User: The target is a lipocalin-like domain-containing protein.

Target sequence: MPLADGRLLREDGRSNGDHADRIEFTNQRYWGYEMAQGTQARQLNPDLLLGSWKMTSWMTRDVATGERREALGQDPQGIVIYTPERVIFFILRNNRTRPERLPPSDEEKIALFESMFAYSGSYTVEPDRVVHHVDMSWNQAWSGTEQVRFCSVDEHTLSYTSPPSQNPFDGREIVHEVTYVRERRQAA

Starting minibinder: SEEEKREERAKKAENLAVKFVQELVKSQGKPPSEDFYQHVTMQHPNLEGAGSKVTLDDVISFLRSVAKKLSPDLEPKVQKILDEAIEEAKEIFS

Here is the predicted structure of the unmutated complex.
Amino acid sequence: MPLADGRLLREDGRSNGDHADRIEFTNQRYWGYEMAQGTQARQLNPDLLLGSWKMTSWMTRDVATGERREALGQDPQGIVIYTPERVIFFILRNNRTRPERLPPSDEEKIALFESMFAYSGSYTVEPDRVVHHVDMSWNQAWSGTEQVRFCSVDEHTLSYTSPPSQNPFDGREIVHEVTYVRERRQAA
Amino acid sequence: SEEEKREERAKKAENLAVKFVQELVKSQGKPPSEDFYQHVTMQHPNLEGAGSKVTLDDVISFLRSVAKKLSPDLEPKVQKILDEAIEEAKEIFS
């Protein structure tokens, strides 16, 4: 979510106004046919998205210089889970403060709310991206939005890249690059 | 069209957010702390995530959150920068 520029998604609903066109991405038209035929290695295979993914890196990259910076420190906390029906997405900032007591103070509630993203929704797979159709969110303002994630995936790694946007600190053009590794069930 | 107007407002709101953060950092005379940097990184997508559906209240909430993180008591120069940004936001959505 925080990696996709919602402006690229066009929350105008018009992207969904031609549902027939988006539904045309059936199993036959999923780019998995191309992988099974061995001819198009660069397109998303929806079956590879399925499962649980643990964030290992969140970087920003300056488009002009290529310089990279950690967006949320060295050990970002995030997971994404894809089932056939939905995506579940959690990101927490490191160093979240444990409340001094329960229930937390008003200021502690605000800090906890402002240090996370969490949502769920259905999703649509396109050749170079996945679109998350948010229907449940920690921040109700995100419910009903569409969040675009340019991505690639293989057996071990899921990577998202944002469209270019302005770095809020200097106005320079940056992209966000987030990497996840597949979580695997431990052998019994 | 109405959709084009909403997209134009969203772009102006994004530009205001960038200008505001830059003015706040400049007012402190030193690089932003890592804590402040990460806070802004978490809050900035709230504007981008709303896209063309962004509202005046969304922008004002971002501005206040960032200002309060930098200056919990909103020292006078931070308060002035915040007030000016809120007024500009109101003009964008008027």

Model: All structures and binding outcomes here are predicted, not measured.

User: What does H39D+G51M+K69D do to the binder?

Model: His39 rests against target Glu114, Gly51 grazes target Arg7, and Lys69 sits near the like-charged target Arg93. The variant scores far below the start, with no reliable binding pose. Asp39 may repel Glu114, but its effect is not isolated.

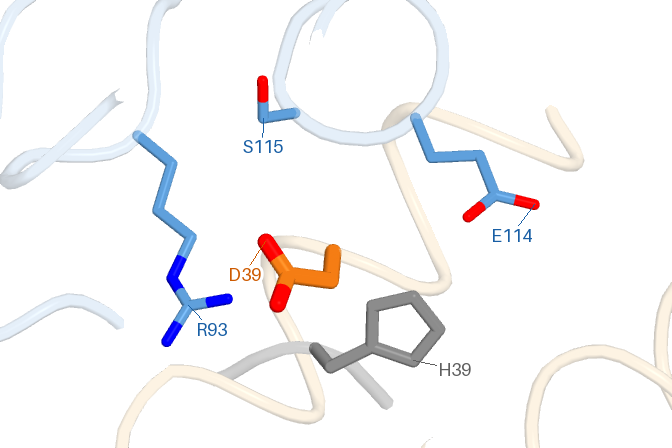
H39D on the earlier pose near target Arg93, Glu114 and Ser115, with the old side chain gray, the new one orange and target residues blue. Here and below, any dashes link polar atoms that lie close in one sampled model; the text goes by what most predictions agree on, which may be fewer bonds.

User: What about Q22M?

Model: Gln22, in helix 1, touches target Phe169 and Asp170 and hydrogen-bonds to the latter's backbone. The substitution is expected to hurt badly, and no convincing complex forms. Methionine cannot donate that bond, which may matter in this starting interface.

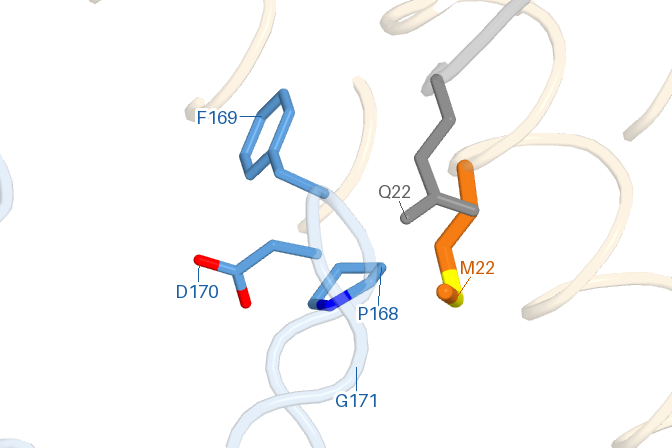
Q22M beside target Phe169 and Asp170.

User: And S65E?

Model: Ser65, in helix 3, hydrogen-bonds to target Glu114. By the score, this variant is far inferior to the start, and its placement is uncertain. Glutamate probably turns a polar bond into repulsion between acids.

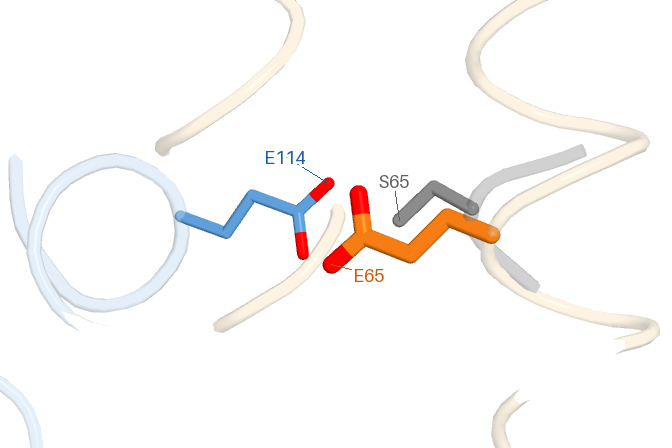
S65E on the earlier pose, beside target Glu114.

User: How does K11E+N15S+I60K fare?

Model: Asn15, in helix 1, brushes target Gln166, while Lys11 and Ile60 lack steady contacts. The variant scores above the start and becomes the current lead. The substituted residues gain no contacts, but the pose shifts: binder Asn46 adds packing against target Trp138 and hydrogen bonds to Asn139 and Trp142, while binder Pro45 leaves target Phe117. The benefit seems indirect.

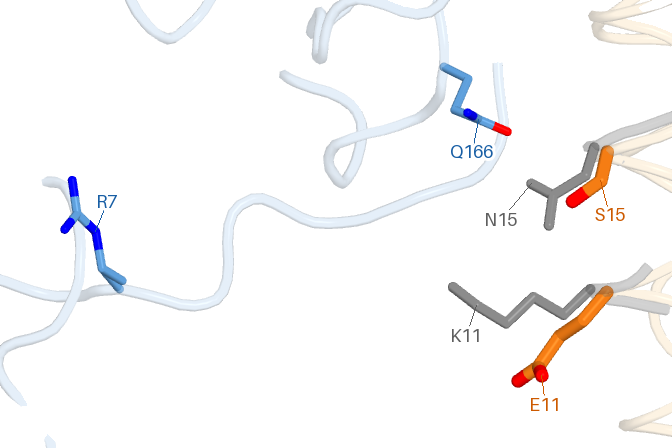
K11E+N15S with target Arg7 and Gln166.

User: What happens with V18M+N46Y?

Model: Val18 touches target Gln166 and Pro168. Asn46, in helix 2, lies against target Phe117 and Trp138 and bonds to Asn139 and Trp142. The pair scores far below the current lead. Met18 keeps its partners, but Tyr46 trades those hydrogen bonds for one to the backbone of target Met116, and the binder shifts. The ring may be too bulky for that polar network.

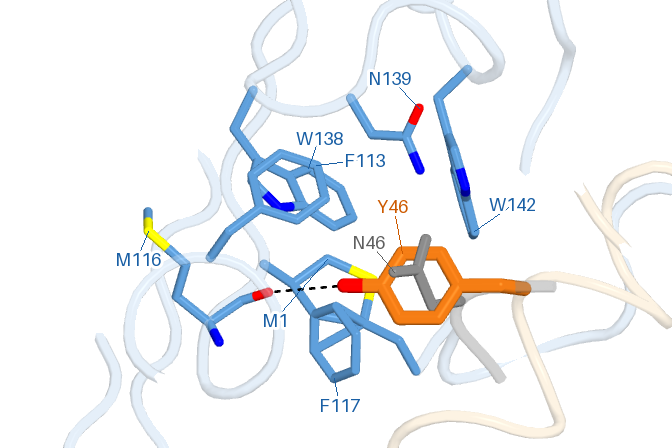
N46Y among target Met116, Phe117, Trp138, Asn139 and Trp142.

User: And P32Q+E34R?

Model: Pro32, in a loop, leans on target Phe169, and Glu34 forms a salt bridge with target Arg69. Together the substitutions are expected to hurt greatly, leaving no dependable pose. Reversing the charge opposite Arg69 is a plausible cause, though losing proline could contribute.

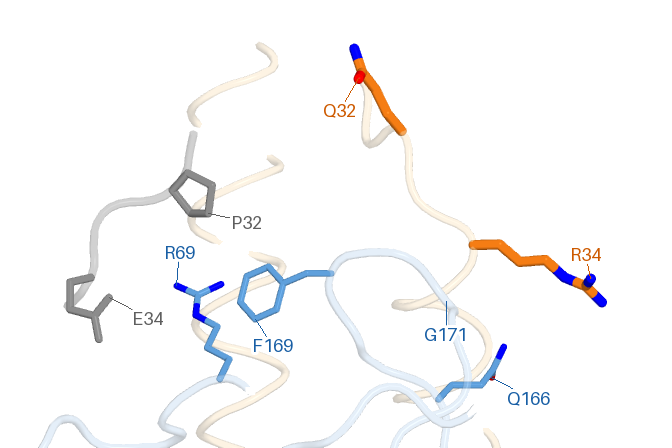
P32Q+E34R on the earlier pose, near target Arg69 and Phe169.

User: What about P32V+Q43N+G49H?

Model: Pro32 touches target Phe169, Gln43 bonds to the backbone of target Glu114, and Gly49's backbone bonds to target Gln147. The variant is far inferior by the score and cannot be placed reliably. Asparagine may fall short of its partner, or histidine may crowd a close approach.

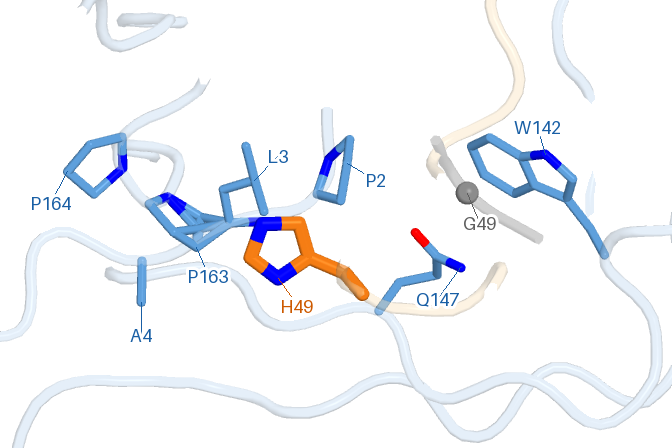
G49H on the earlier pose, near target Trp142 and Gln147.

User: What does H44Y do?

Model: His44, in helix 2, rests on target Pro168. This variant scores far above the current lead and replaces it. Tyr44 keeps that contact and adds packing and a hydrogen bond with target Gln166, probably thanks to its longer reach. As the pose adjusts, binder Gln38 gains packing against target Arg93, while a few contacts elsewhere lapse.

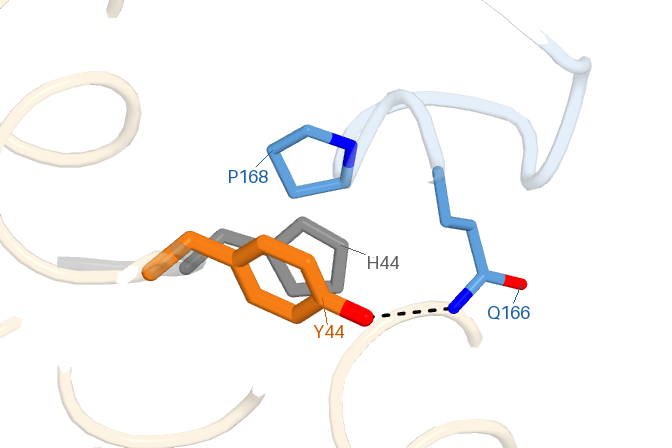
H44Y by target Gln166 and Pro168, with the old binder overlaid on the new pose.

User: And Q22H+Q43K?

Model: Gln22 now only skims target Phe169 and Asp170, while Gln43 still bonds to the backbone of target Glu114. The pair scores far below the current lead, without a credible pose. Both variants altering Gln43 fare badly, suggesting its bond matters, but neither changes it alone.

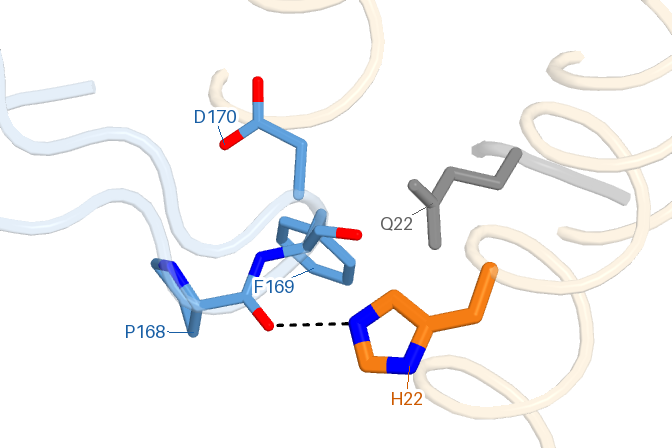
Q22H near target Pro168, Phe169 and Asp170.

User: How about N46Q+K53W+K69Y?

Model: Asn46 bonds to target Trp142, Lys53 has no steady partner, and Lys69 is near target Arg93. The combination is inferior by the score. Tyr69 bonds to target Arg93 and Asn95, and Trp53 grazes target Arg10 and Arg14. Gln46 contacts target Phe117, Trp138 and Asn139 but loses the Trp142 bond, which may outweigh the additions.

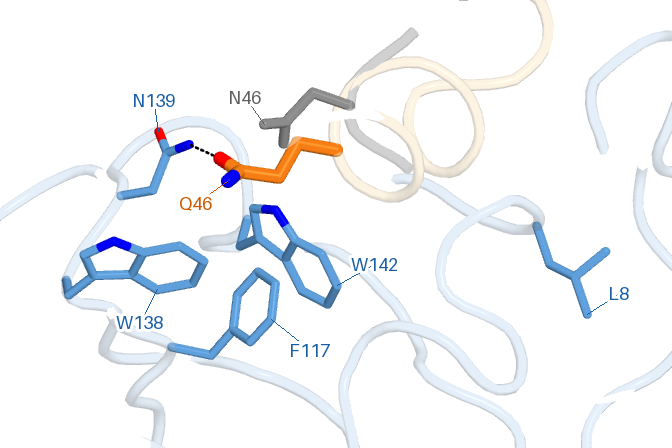
N46Q among target Phe117, Trp138, Asn139 and Trp142.

User: What comes of P45E+A50L?

Model: In helix 2, Pro45 lightly touches target Leu3, and Ala50 has no lasting contact. The pair is superior by the score and becomes the current lead. In a shifted pose, Glu45 lies against target Phe117 and His176, hydrogen-bonding to the histidine, while Leu50 covers target Ala141 and Trp142. Either longer side chain could help by reaching unused surface.

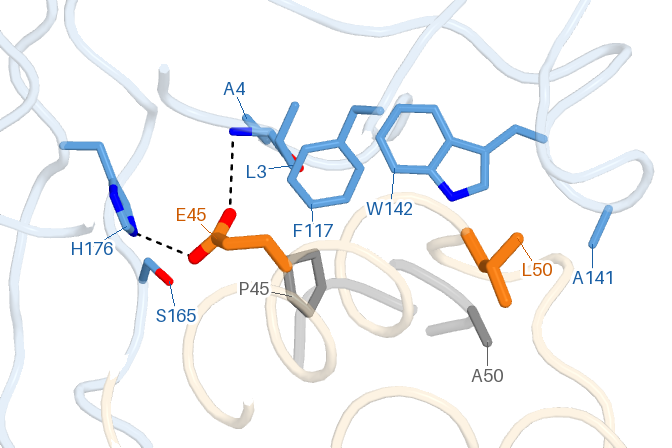
P45E+A50L with target Phe117, Ala141, Trp142 and His176.

User: And E4H+L50R?

Model: Glu4 makes no steady contact, whereas Leu50 sits on target Ala141 and Trp142. These substitutions are expected to hurt severely, and no trustworthy pose emerges. Putting a charge on that nonpolar patch is the likelier problem.

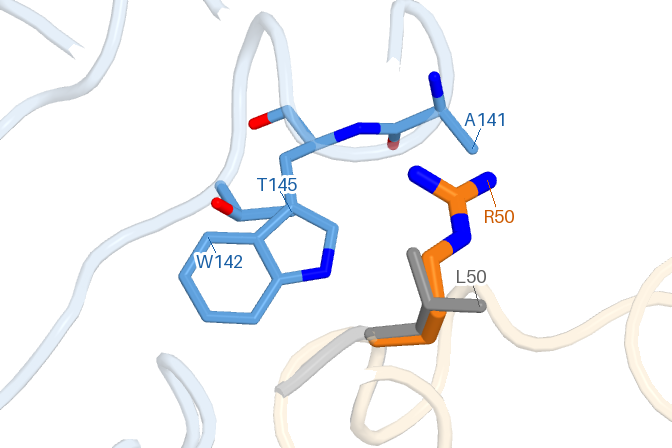
L50R on the earlier pose, by target Ala141 and Trp142.

User: What about E11G?

Model: Glu11, in helix 1, lies against target Arg14. The variant scores about level with the current lead, which stays. Gly11 loses the contact, so it probably contributes little.

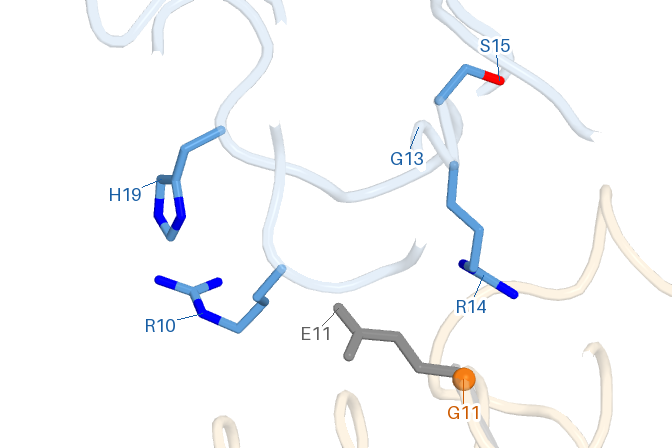
E11G near target Arg10 and Arg14.

User: How does Y37Q compare?

Model: Tyr37, in helix 2, touches target Arg69, Ala71 and Phe169. The score is essentially unchanged, and the substitution is not kept. Gln37 retains only Phe169, and some nearby packing disappears, so the ring appears dispensable.

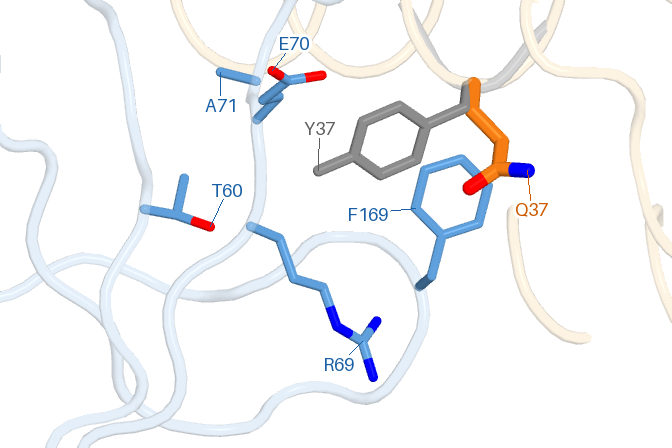
Y37Q with target Arg69, Ala71 and Phe169.

User: And Q22M+K60I?

Model: Gln22 rests against target Phe169 and Asp170, and Lys60 has no stable contact. The variant roughly ties the current lead and is not adopted. Met22 keeps both partners. Gln22 no longer makes its starting hydrogen bond, which may explain why methionine is now tolerated, as may the added contacts elsewhere.

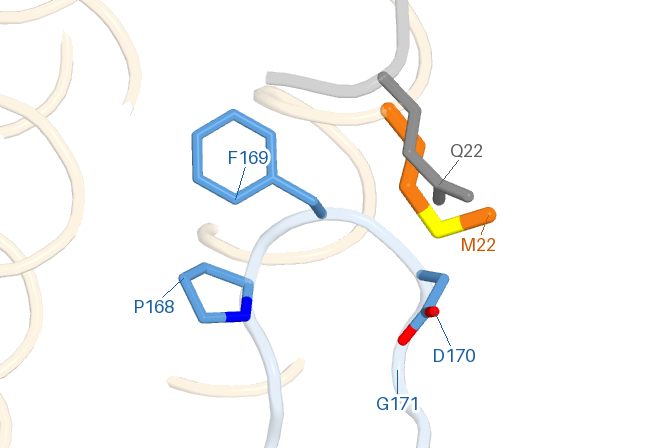
Q22M alongside target Phe169 and Asp170.

User: What does M42N+S52E do?

Model: Met42, in helix 2, nestles among target Leu72, Arg93, Ser115, Met116 and Phe117, while loop residue Ser52 has no steady partner. The pair scores far below the current lead. The binder docks differently, with Asn42 bonding to target Glu114 and Glu52 still unengaged. A short polar side chain probably cannot fill methionine's site.

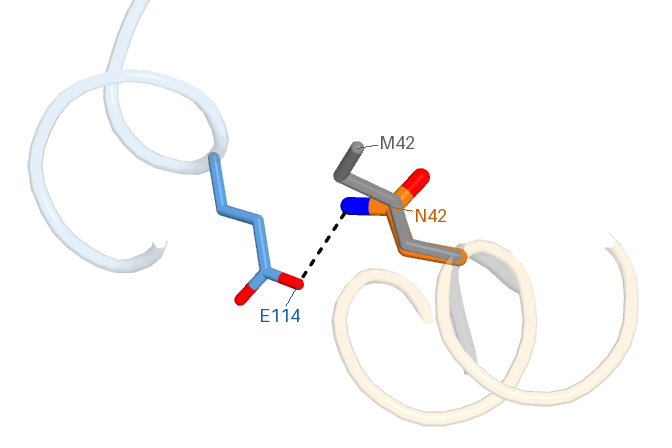
M42N by target Glu114, with the old binder overlaid on the new pose.

User: How about A10D+Y37D+T41M?

Model: Ala10 lacks steady contacts, Tyr37 touches target Arg69, Ala71 and Phe169, and Thr41 grazes target Ala71. By the score, the variant is far inferior. Asp37 keeps only Phe169, and Met41 reaches target Pro168 and Phe169. The pose shifts, costing binder Val25 and Pro32 their Phe169 contacts and binder Glu34 its salt bridge. Since glutamine is tolerated at 37, added charge or methionine's bulk seems likelier to blame than the missing ring.

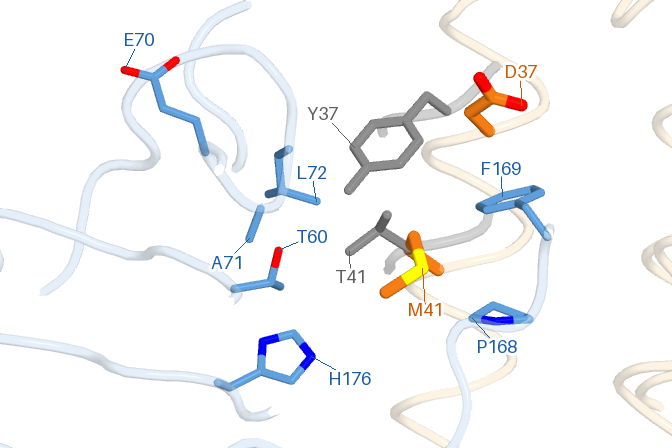
Y37D+T41M near target Ala71, Pro168 and Phe169.

User: And E7K+E11K?

Model: In helix 1, Glu7 has no steady partner now, and Glu11 touches target Arg14. The pair is expected neither to help nor to hurt, so the current lead stands. Lys7 brushes target Arg10, Lys11 disengages, and binder Val18 loses target Gln166. Charge at these two positions seems unimportant.

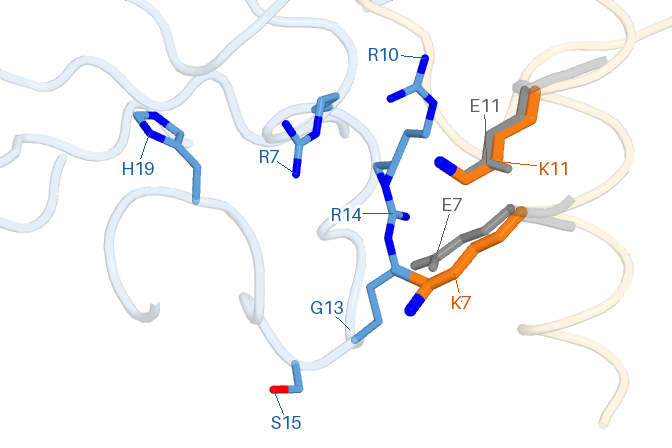
E7K+E11K near target Arg10 and Arg14.

User: Which design is best overall?

Model: The one carrying K11E+N15S+I60K, H44Y and P45E+A50L, which scores far above the start and has a confidently predicted interface.

Its sequence: SEEEKREERAEKAESLAVKFVQELVKSQGKPPSEDFYQHVTMQYENLEGLGSKVTLDDVKSFLRSVAKKLSPDLEPKVQKILDEAIEEAKEIFS

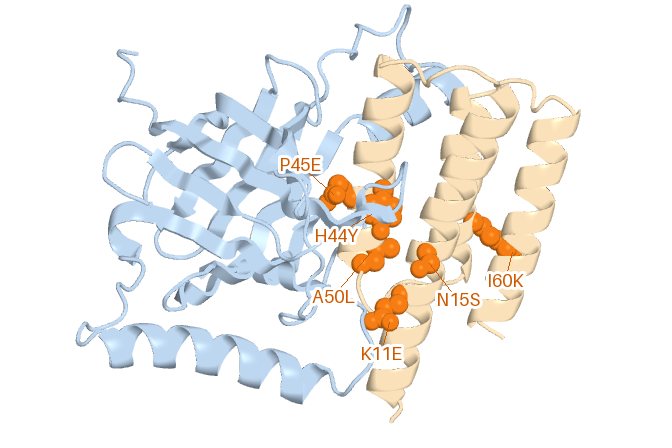
The final complex, with the target pale blue, the binder pale orange and side chains that differ from the start as orange spheres.

User: What does this target want from a binder?

Model: The predictions favor an interface built around helix 2. It has nonpolar side chains at binder position 42, against target Leu72 and Phe117, and at 50, against target Ala141 and Trp142. Tyrosine at 44, reaching target Gln166 and Pro168, is the one gain shown in isolation. Binder Val18, Val21, Val25, Pro32, Phe36 and Val40 supply a hydrophobic surface for target Pro168 and Phe169.

The favored polar groups on the binder are Glu34 facing target Arg69, Gln43 and Ser65 facing target Glu114, Glu45 facing target His176, and a compact Asn46 facing target Asn139 and Trp142, though most of that evidence comes from combined substitutions.

The predictions argue against acids near target Glu114, positive charge at binder positions 34 or 50, a short polar residue at 42, and extra bulk at 46 or 49. Binder positions 7 and 11 look permissive and 37 accepts glutamine, while methionine at 22 is tolerated only in the more developed interface.